The target is a Nudix/MutT family protein from Chlorobiaceae.

Target sequence: MLMPKATVGAIIHPSESERSTILLTRRNVNPFKDHWCLPGGHIDDYESVENAVVREVKEETNLDFAPETFVGWFEEIFPEHNFHAVALVFAGTGSGALQSQPEEVADMAWFALDDALSMPIAFTHNLVLQHYARSLEK

Starting binder sequence: QELERSPLESLKKSGGILEALKRQVALAIPVFIDKPEEYLKGLDRREERYLKEAESEEEREEVREAFREAKEEFRRLVEERRRRQ

Computed backbone of the complex, before any changes:
């Protein structure tokens, strides 16, 4: 029986002064292969949410992610992909040099946030980015 | 040392600008079928940004042609999807 999982996602800026730019990764695995998405993944057993997001960003991108803001939680319900999770999303800065993990990540690039809002993004990450963009305007 | 990768560079490395955009267009249909003008406006903004990033007139011409074809393909797919509903 499929049980819902907890996942994390990261909205990563290259610096505090560049909040209009975010890092996306292009998936090399299903579900949503070839879609751009936020770096992230499952929370390991006994792992805190903040440790999970820092670890996943490091594993996928080699960046040292500093979570600054909790953006919110988002449902990811895709029975056709046998996938059910609640994603906990943080925004912050990433430092270091990008290095991809090619088994899971086909590509990485820094996108203008406005451009990402009109792209086909994996999971419910379109909604995540819309929510985040609105929050920056307040 | 390690490259800061721009979206245009990613498209070029993914088999060329047009081929990469066509893959994105195919993926965009289920997401943007109910708001197609939003996607098309997004393509216009991305084209403008990539034209500024391009380093030669030959590359700019490639970007313009790729985006023109991507917009045409998206419009075609949207109309096909709606006629079958």
């Amino acid at each position: 029986m499929l049980m819902p999982k907890a996942t994390v996602g990261a909205i990563i800026h290259p610096s505090e002064s560049e909040r209009s730019t975010i890092l996306l990764t292009r998936r090399n695995v299903n579900p949503f292969k070839d879609h751009w998405c936020l770096p992230g993944g499952h929370i390991d057993d006994y792992e805190s949410v903040e440790n999970a997001v820092v670890r996943e960003v490091k594993e996928e991108t080699n960046l040292d992610f500093a979570p600054e803001t909790f953006v919110g939680w988002f449902e990811e319900i895709f029975p056709e992909h046998n996938f059910h999770a609640v994603a906990l999303v943080f925004a912050g800065t990433g430092s270091g040099a990008l290095q991809s993990q090619p088994e899971e990540v086909a590509d990485m690039a820094w996108f203008a946030l406005d451009d990402a809002l009109s792209m086909p993004i994996a999971f419910t990450h379109n909604l995540v980015l819309q929510h985040y963009a609105r929050s920056l305007e307040k | 040392q390690e490259l800061e990768r721009s979206p245009l560079e990613s498209l070029k490395k993914s088999g060329g600008i047009l081929e990469a955009l066509k893959r994105q267009v195919a993926l965009a249909i289920p997401v943007f079928i109910d708001k197609p003008e939003e996607y098309l406006k997004g393509l216009d903004r991305r084209e403008e940004r990539y034209l500024k990033e391009a380093e030669s007139e030959e590359e700019r011409e490639e970007v313009r042609e790729a985006f023109r074809e991507a917009k045409e393909e998206f419009r075609r797919l949207v109309e096909e999807r709606r006629r079958r509903q």

Every structure and effect on binding described here comes from a computer model's predictions, and none has been measured.

Q: The starting minibinder is the first template, the design to which changes are made. What does F32R do in its second helix?

A: Predicted affinity falls sharply, and F32 stays. The phenylalanine rests against target S118 and M119, whereas with arginine the model cannot place the binder reliably. A flexible, charged side chain is probably a poor substitute for a nonpolar ring beside methionine.

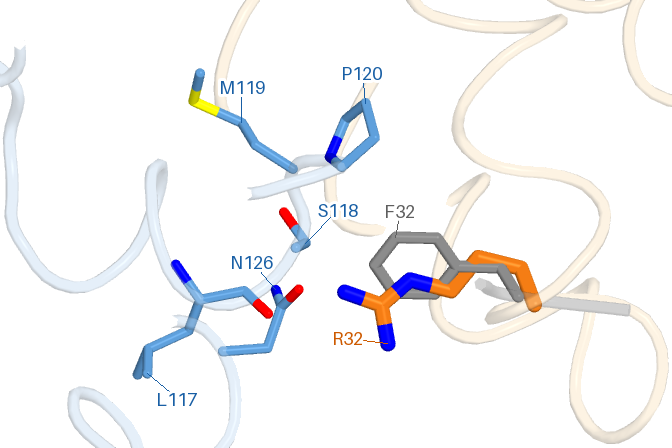
F32R laid onto the template's pose, with the old side chain gray, the new one orange and target residues, including S118, M119 and P120, blue. The close-ups each come from a single predicted structure, whose polar contacts are dashed; the text follows the consensus of the predictions, so the two can differ.

Q: How does R45N, in the third helix, affect the binder?

A: The variant is predicted to bind more tightly and becomes the template. R45 forms a hydrogen bond with the backbone of target D114, while the shorter, neutral asparagine only grazes target D115. That bond appears dispensable, but the contacts do not explain the gain.

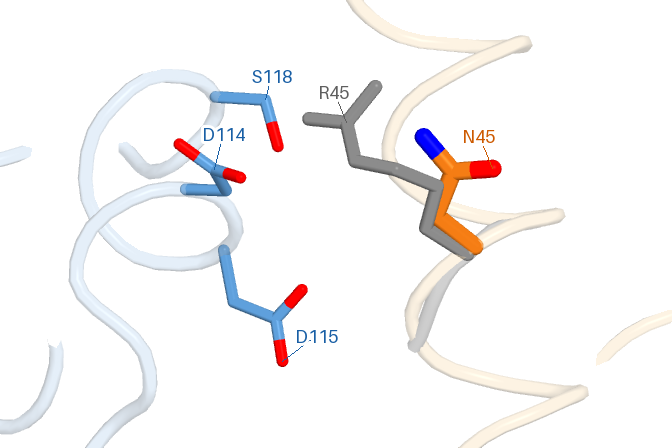
R45N beside target D114, D115 and S118.

Q: What follows from E4F in the binder's N-terminal loop?

A: Predicted affinity is essentially unchanged, so E4 remains. The glutamate has no lasting contact with the target, and the phenylalanine leans on target W110. Adding an aromatic contact does not seem to be enough in itself.

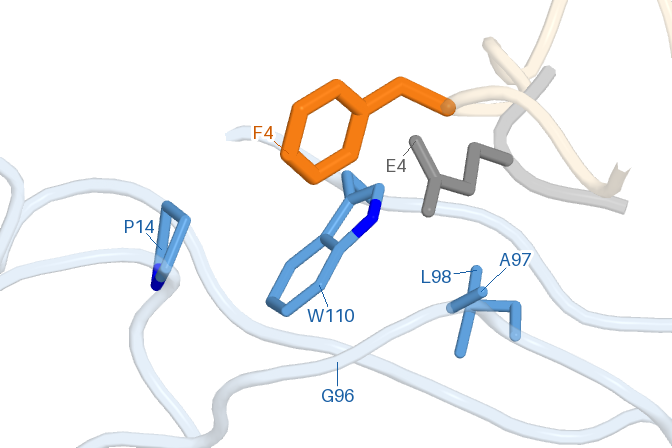
E4F with target P14, L98 and W110.

Q: How does the third-helix change R46Y fare?

A: The modelled interface deteriorates badly, and the change is dropped. R46 lies against target D115, and the tyrosine variant has no dependable binding arrangement. A positive charge probably suits this acidic neighbor better than a neutral ring does.

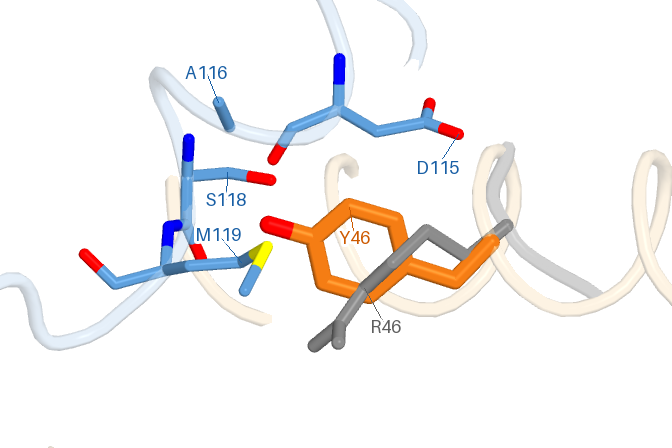
R46Y overlaid on the template's pose, near target D115, S118 and M119.

Q: What is the effect of R5F in the N-terminal loop?

A: Predicted affinity rises, and R5F joins N45 in the template. R5 only brushes target M108, A109 and W110, whereas phenylalanine settles against target P14, E18, T21 and W110. The binder also shifts: its L3 now meets target P14 and W110, and its S10 trades a hydrogen bond with target D107 for contact with target A109. Nonpolar packing around the proline and tryptophan plausibly supplies the gain, though the shift may share the credit.

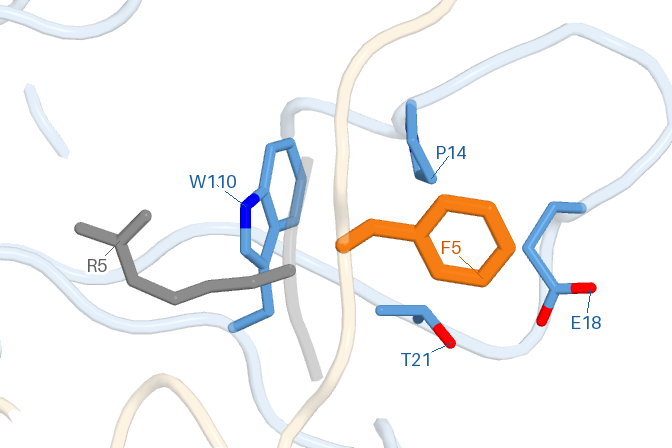
R5F with target P14, E18, T21 and W110, the old binder laid onto the new pose.

Q: What happens with K13R in the first helix?

A: Predicted binding holds level, and the template keeps K13. Neither side chain touches the target consistently, so exchanging one positive residue for another presumably matters little.

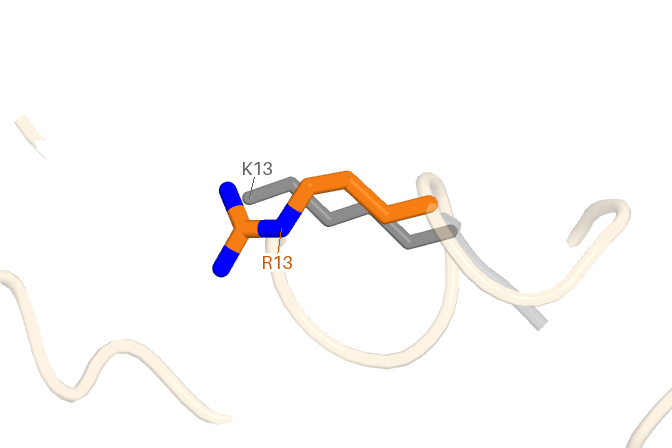
K13R, with no target residue near enough to be drawn.

Q: How does the model respond to L27K in the second helix?

A: The variant is far less likely to bind, by the model, and is set aside. L27 nestles against target D34, H35 and P120, but with lysine the binder's placement becomes uncertain. Although an aspartate is nearby, this spot seems to call for nonpolar packing more than for an opposite charge.

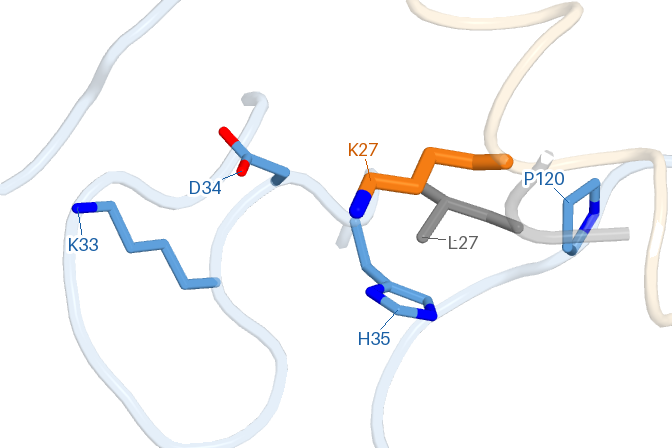
L27K among target K33, D34, H35 and P120.

Q: Back in the loop, what does F5W do?

A: Predicted affinity stays about where it is, so F5 is retained. Tryptophan touches the same target residues as phenylalanine: P14, E18, T21 and W110. The patch apparently accepts either aromatic side chain without rewarding the extra size.

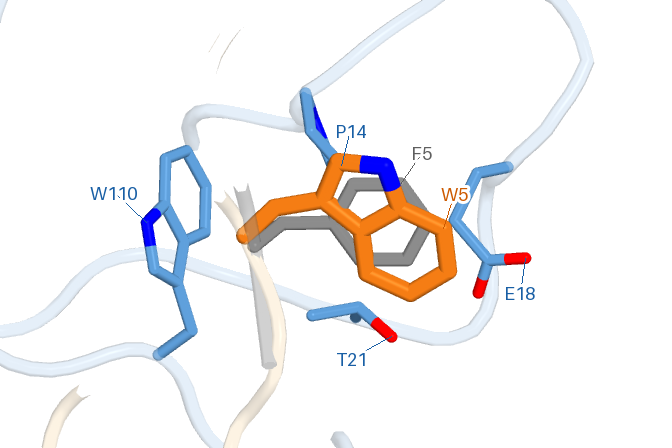
F5W against target P14, E18, T21 and W110.

Q: What comes of S14K in the first helix?

A: The modelled interface is about as good as before, and S14 stays. The serine's hydrogen bond to target D107 disappears, and lysine finds no steady partner. As the binder shifts, its F5 gives up packing with target P14, E18 and W110, meets target L98 and M108, and forms a backbone hydrogen bond with W110. These losses and gains may cancel.

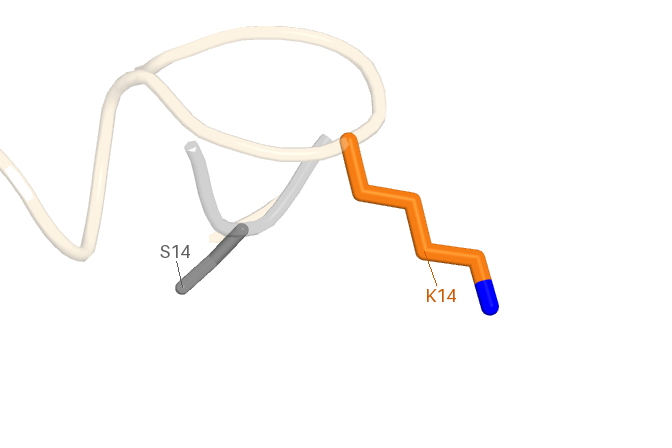
S14K, with the old binder laid onto the new pose and no target residue close enough to show.

Q: How does R46D, in the third helix, compare with the template?

A: It is predicted to bind much more weakly and is discarded. R46 lies along target D115 and M119, while the aspartate variant cannot be positioned with confidence. Repulsion from D115 may contribute, but neutral tyrosine also does poorly, which points to the loss of arginine's charge or reach.

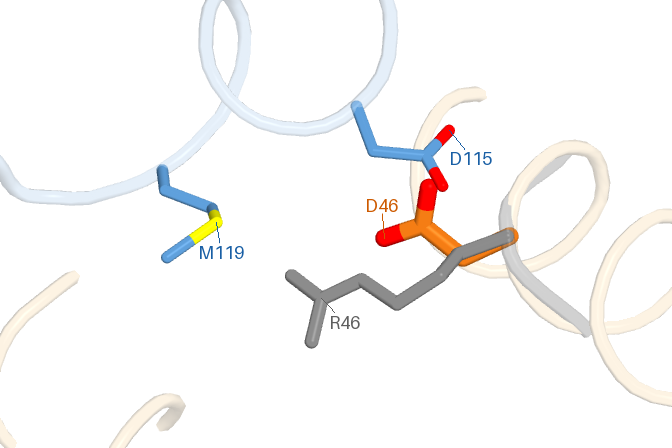
R46D superimposed on the template's pose, beside target D115 and M119.

Q: What does V31G mean for the second helix's fit to the target?

A: There is no appreciable change in predicted affinity, and V31 is kept. The valine touches target P120 in the starting design but has no stable contact in this template, and glycine has none either. There is probably little left to lose here.

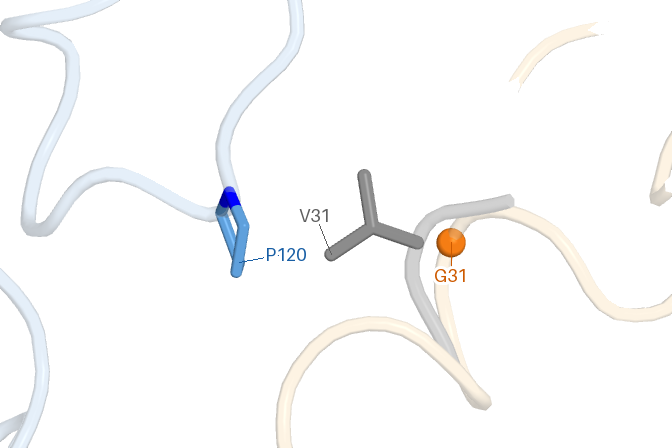
V31G near target P120.

Q: What results from R49Y in the third helix?

A: The change is predicted to diminish binding greatly, so R49 remains. The arginine presses against target A112 and D115 and forms a salt bridge with the latter. Tyrosine cannot supply that charge pairing, which may be why the model finds no convincing placement for the variant.

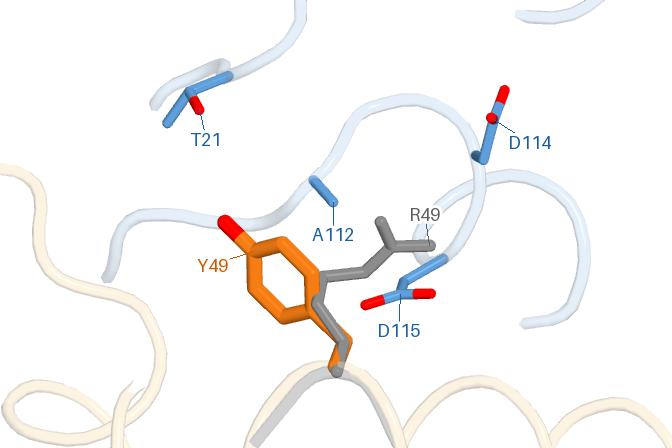
R49Y set onto the template's pose, with target A112, D114 and D115.

Q: How does Q24E, in the second helix, turn out?

A: The modelled interface improves greatly, and E24 enters the template alongside F5 and N45. Glutamine sits against target W36, whereas glutamate lies against target M119 and P120. The two are nearly the same size, so the new charge or the altered packing is probably responsible. No salt bridge appears for E24, and the contacts leave the size of the gain unexplained.

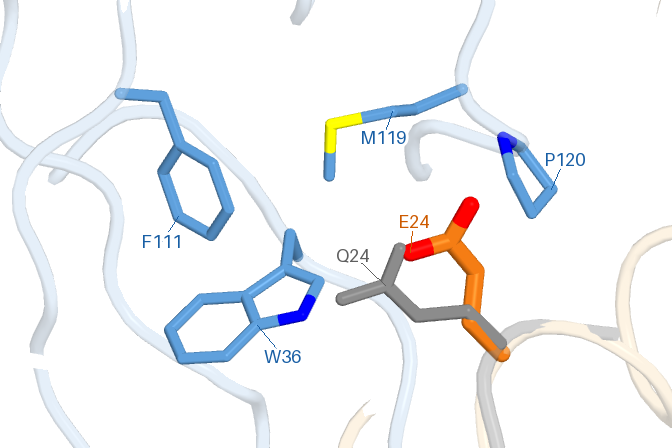
Q24E with target W36, F111, M119 and P120.

Q: At the same position, what does E24I do?

A: Predicted affinity falls steeply, and E24 is retained. Glutamate's contacts with target M119 and P120 give way to an uncertain binding arrangement. Those nonpolar neighbors might seem to suit isoleucine, but the position apparently prefers a polar tip or a side chain without branching near the backbone.

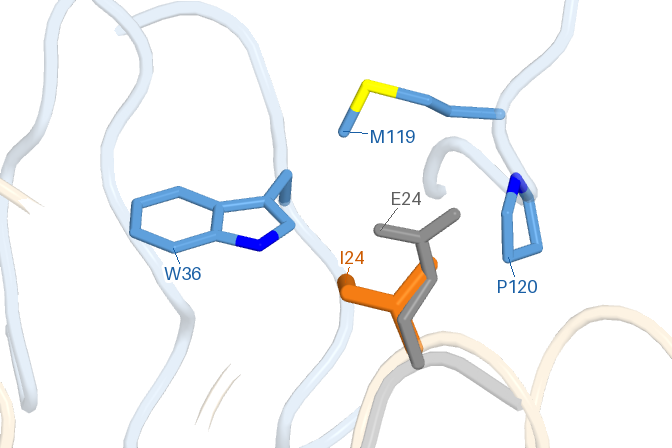
E24I laid over the template's pose, near target W36, M119 and P120.

Q: Where does R49M, in the third helix, leave the design?

A: By the model, it is much less likely to bind, and the template stands. Methionine only skims target A112 and D115, and the salt bridge is gone. Together with R49Y, this suggests that neither length nor bulk replaces the positive charge.

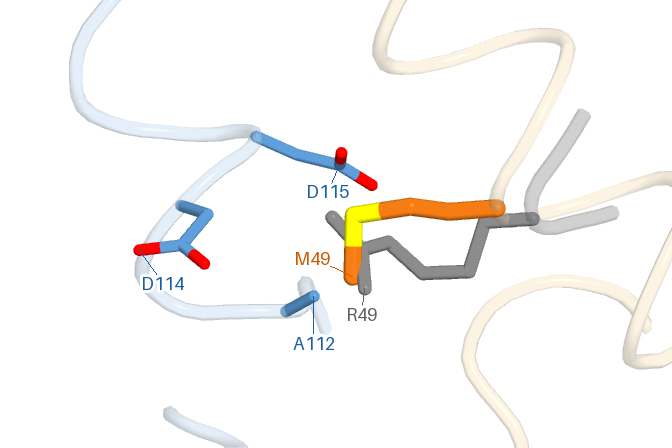
R49M beside target A112, D114 and D115.

Q: What is predicted for A28R in the second helix?

A: Much weaker binding is predicted, so A28 stays. Alanine's methyl group fits against target P120, while the arginine variant has no reliable placement. A long, charged side chain probably crowds this close approach.

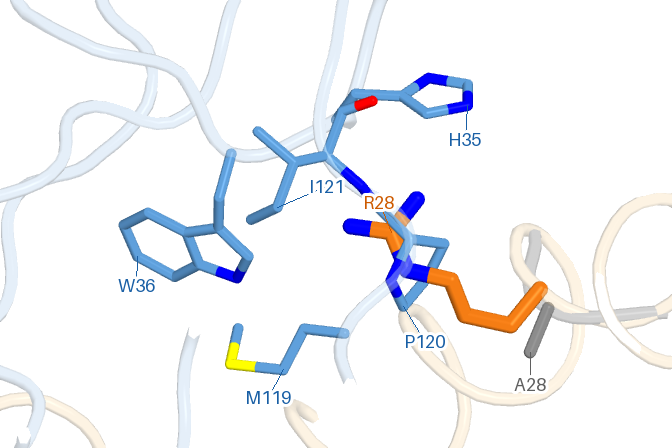
A28R overlaid on the template's pose, with target H35, W36, M119 and P120.

The best design overall carries R5F/Q24E/R45N. It is predicted to bind far more tightly than the starting binder, and the model is confident in its interface.

Final binder sequence: QELEFSPLESLKKSGGILEALKREVALAIPVFIDKPEEYLKGLDNREERYLKEAESEEEREEVREAFREAKEEFRRLVEERRRRQ

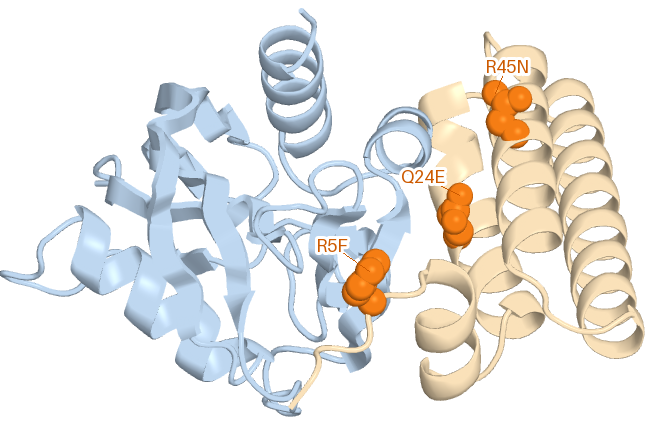
The whole final complex, with the target pale blue, the binder pale orange and the side chains of R5F/Q24E/R45N as orange spheres.

The predictions favor a binder that engages three parts of this target. At target D115, they favor arginine at binder positions 46 and 49, with R49 making the salt bridge. Around target M119 and P120, they favor glutamate at binder position 24, nonpolar leucine at 27 and small alanine at 28. Binder F32 is also worth keeping, although it is not among the final contacts. At target P14 and W110, they favor an aromatic residue at binder position 5, with binder L3 and P7 packing nearby.

Elsewhere on the binder, the model prefers asparagine to arginine at 45, and positions 4, 13, 14 and 31 tolerate the changes tried. The predictions argue against a long, positive side chain at 27, 28 or 32, isoleucine at 24, and neutral or acidic replacements for the arginines facing target D115.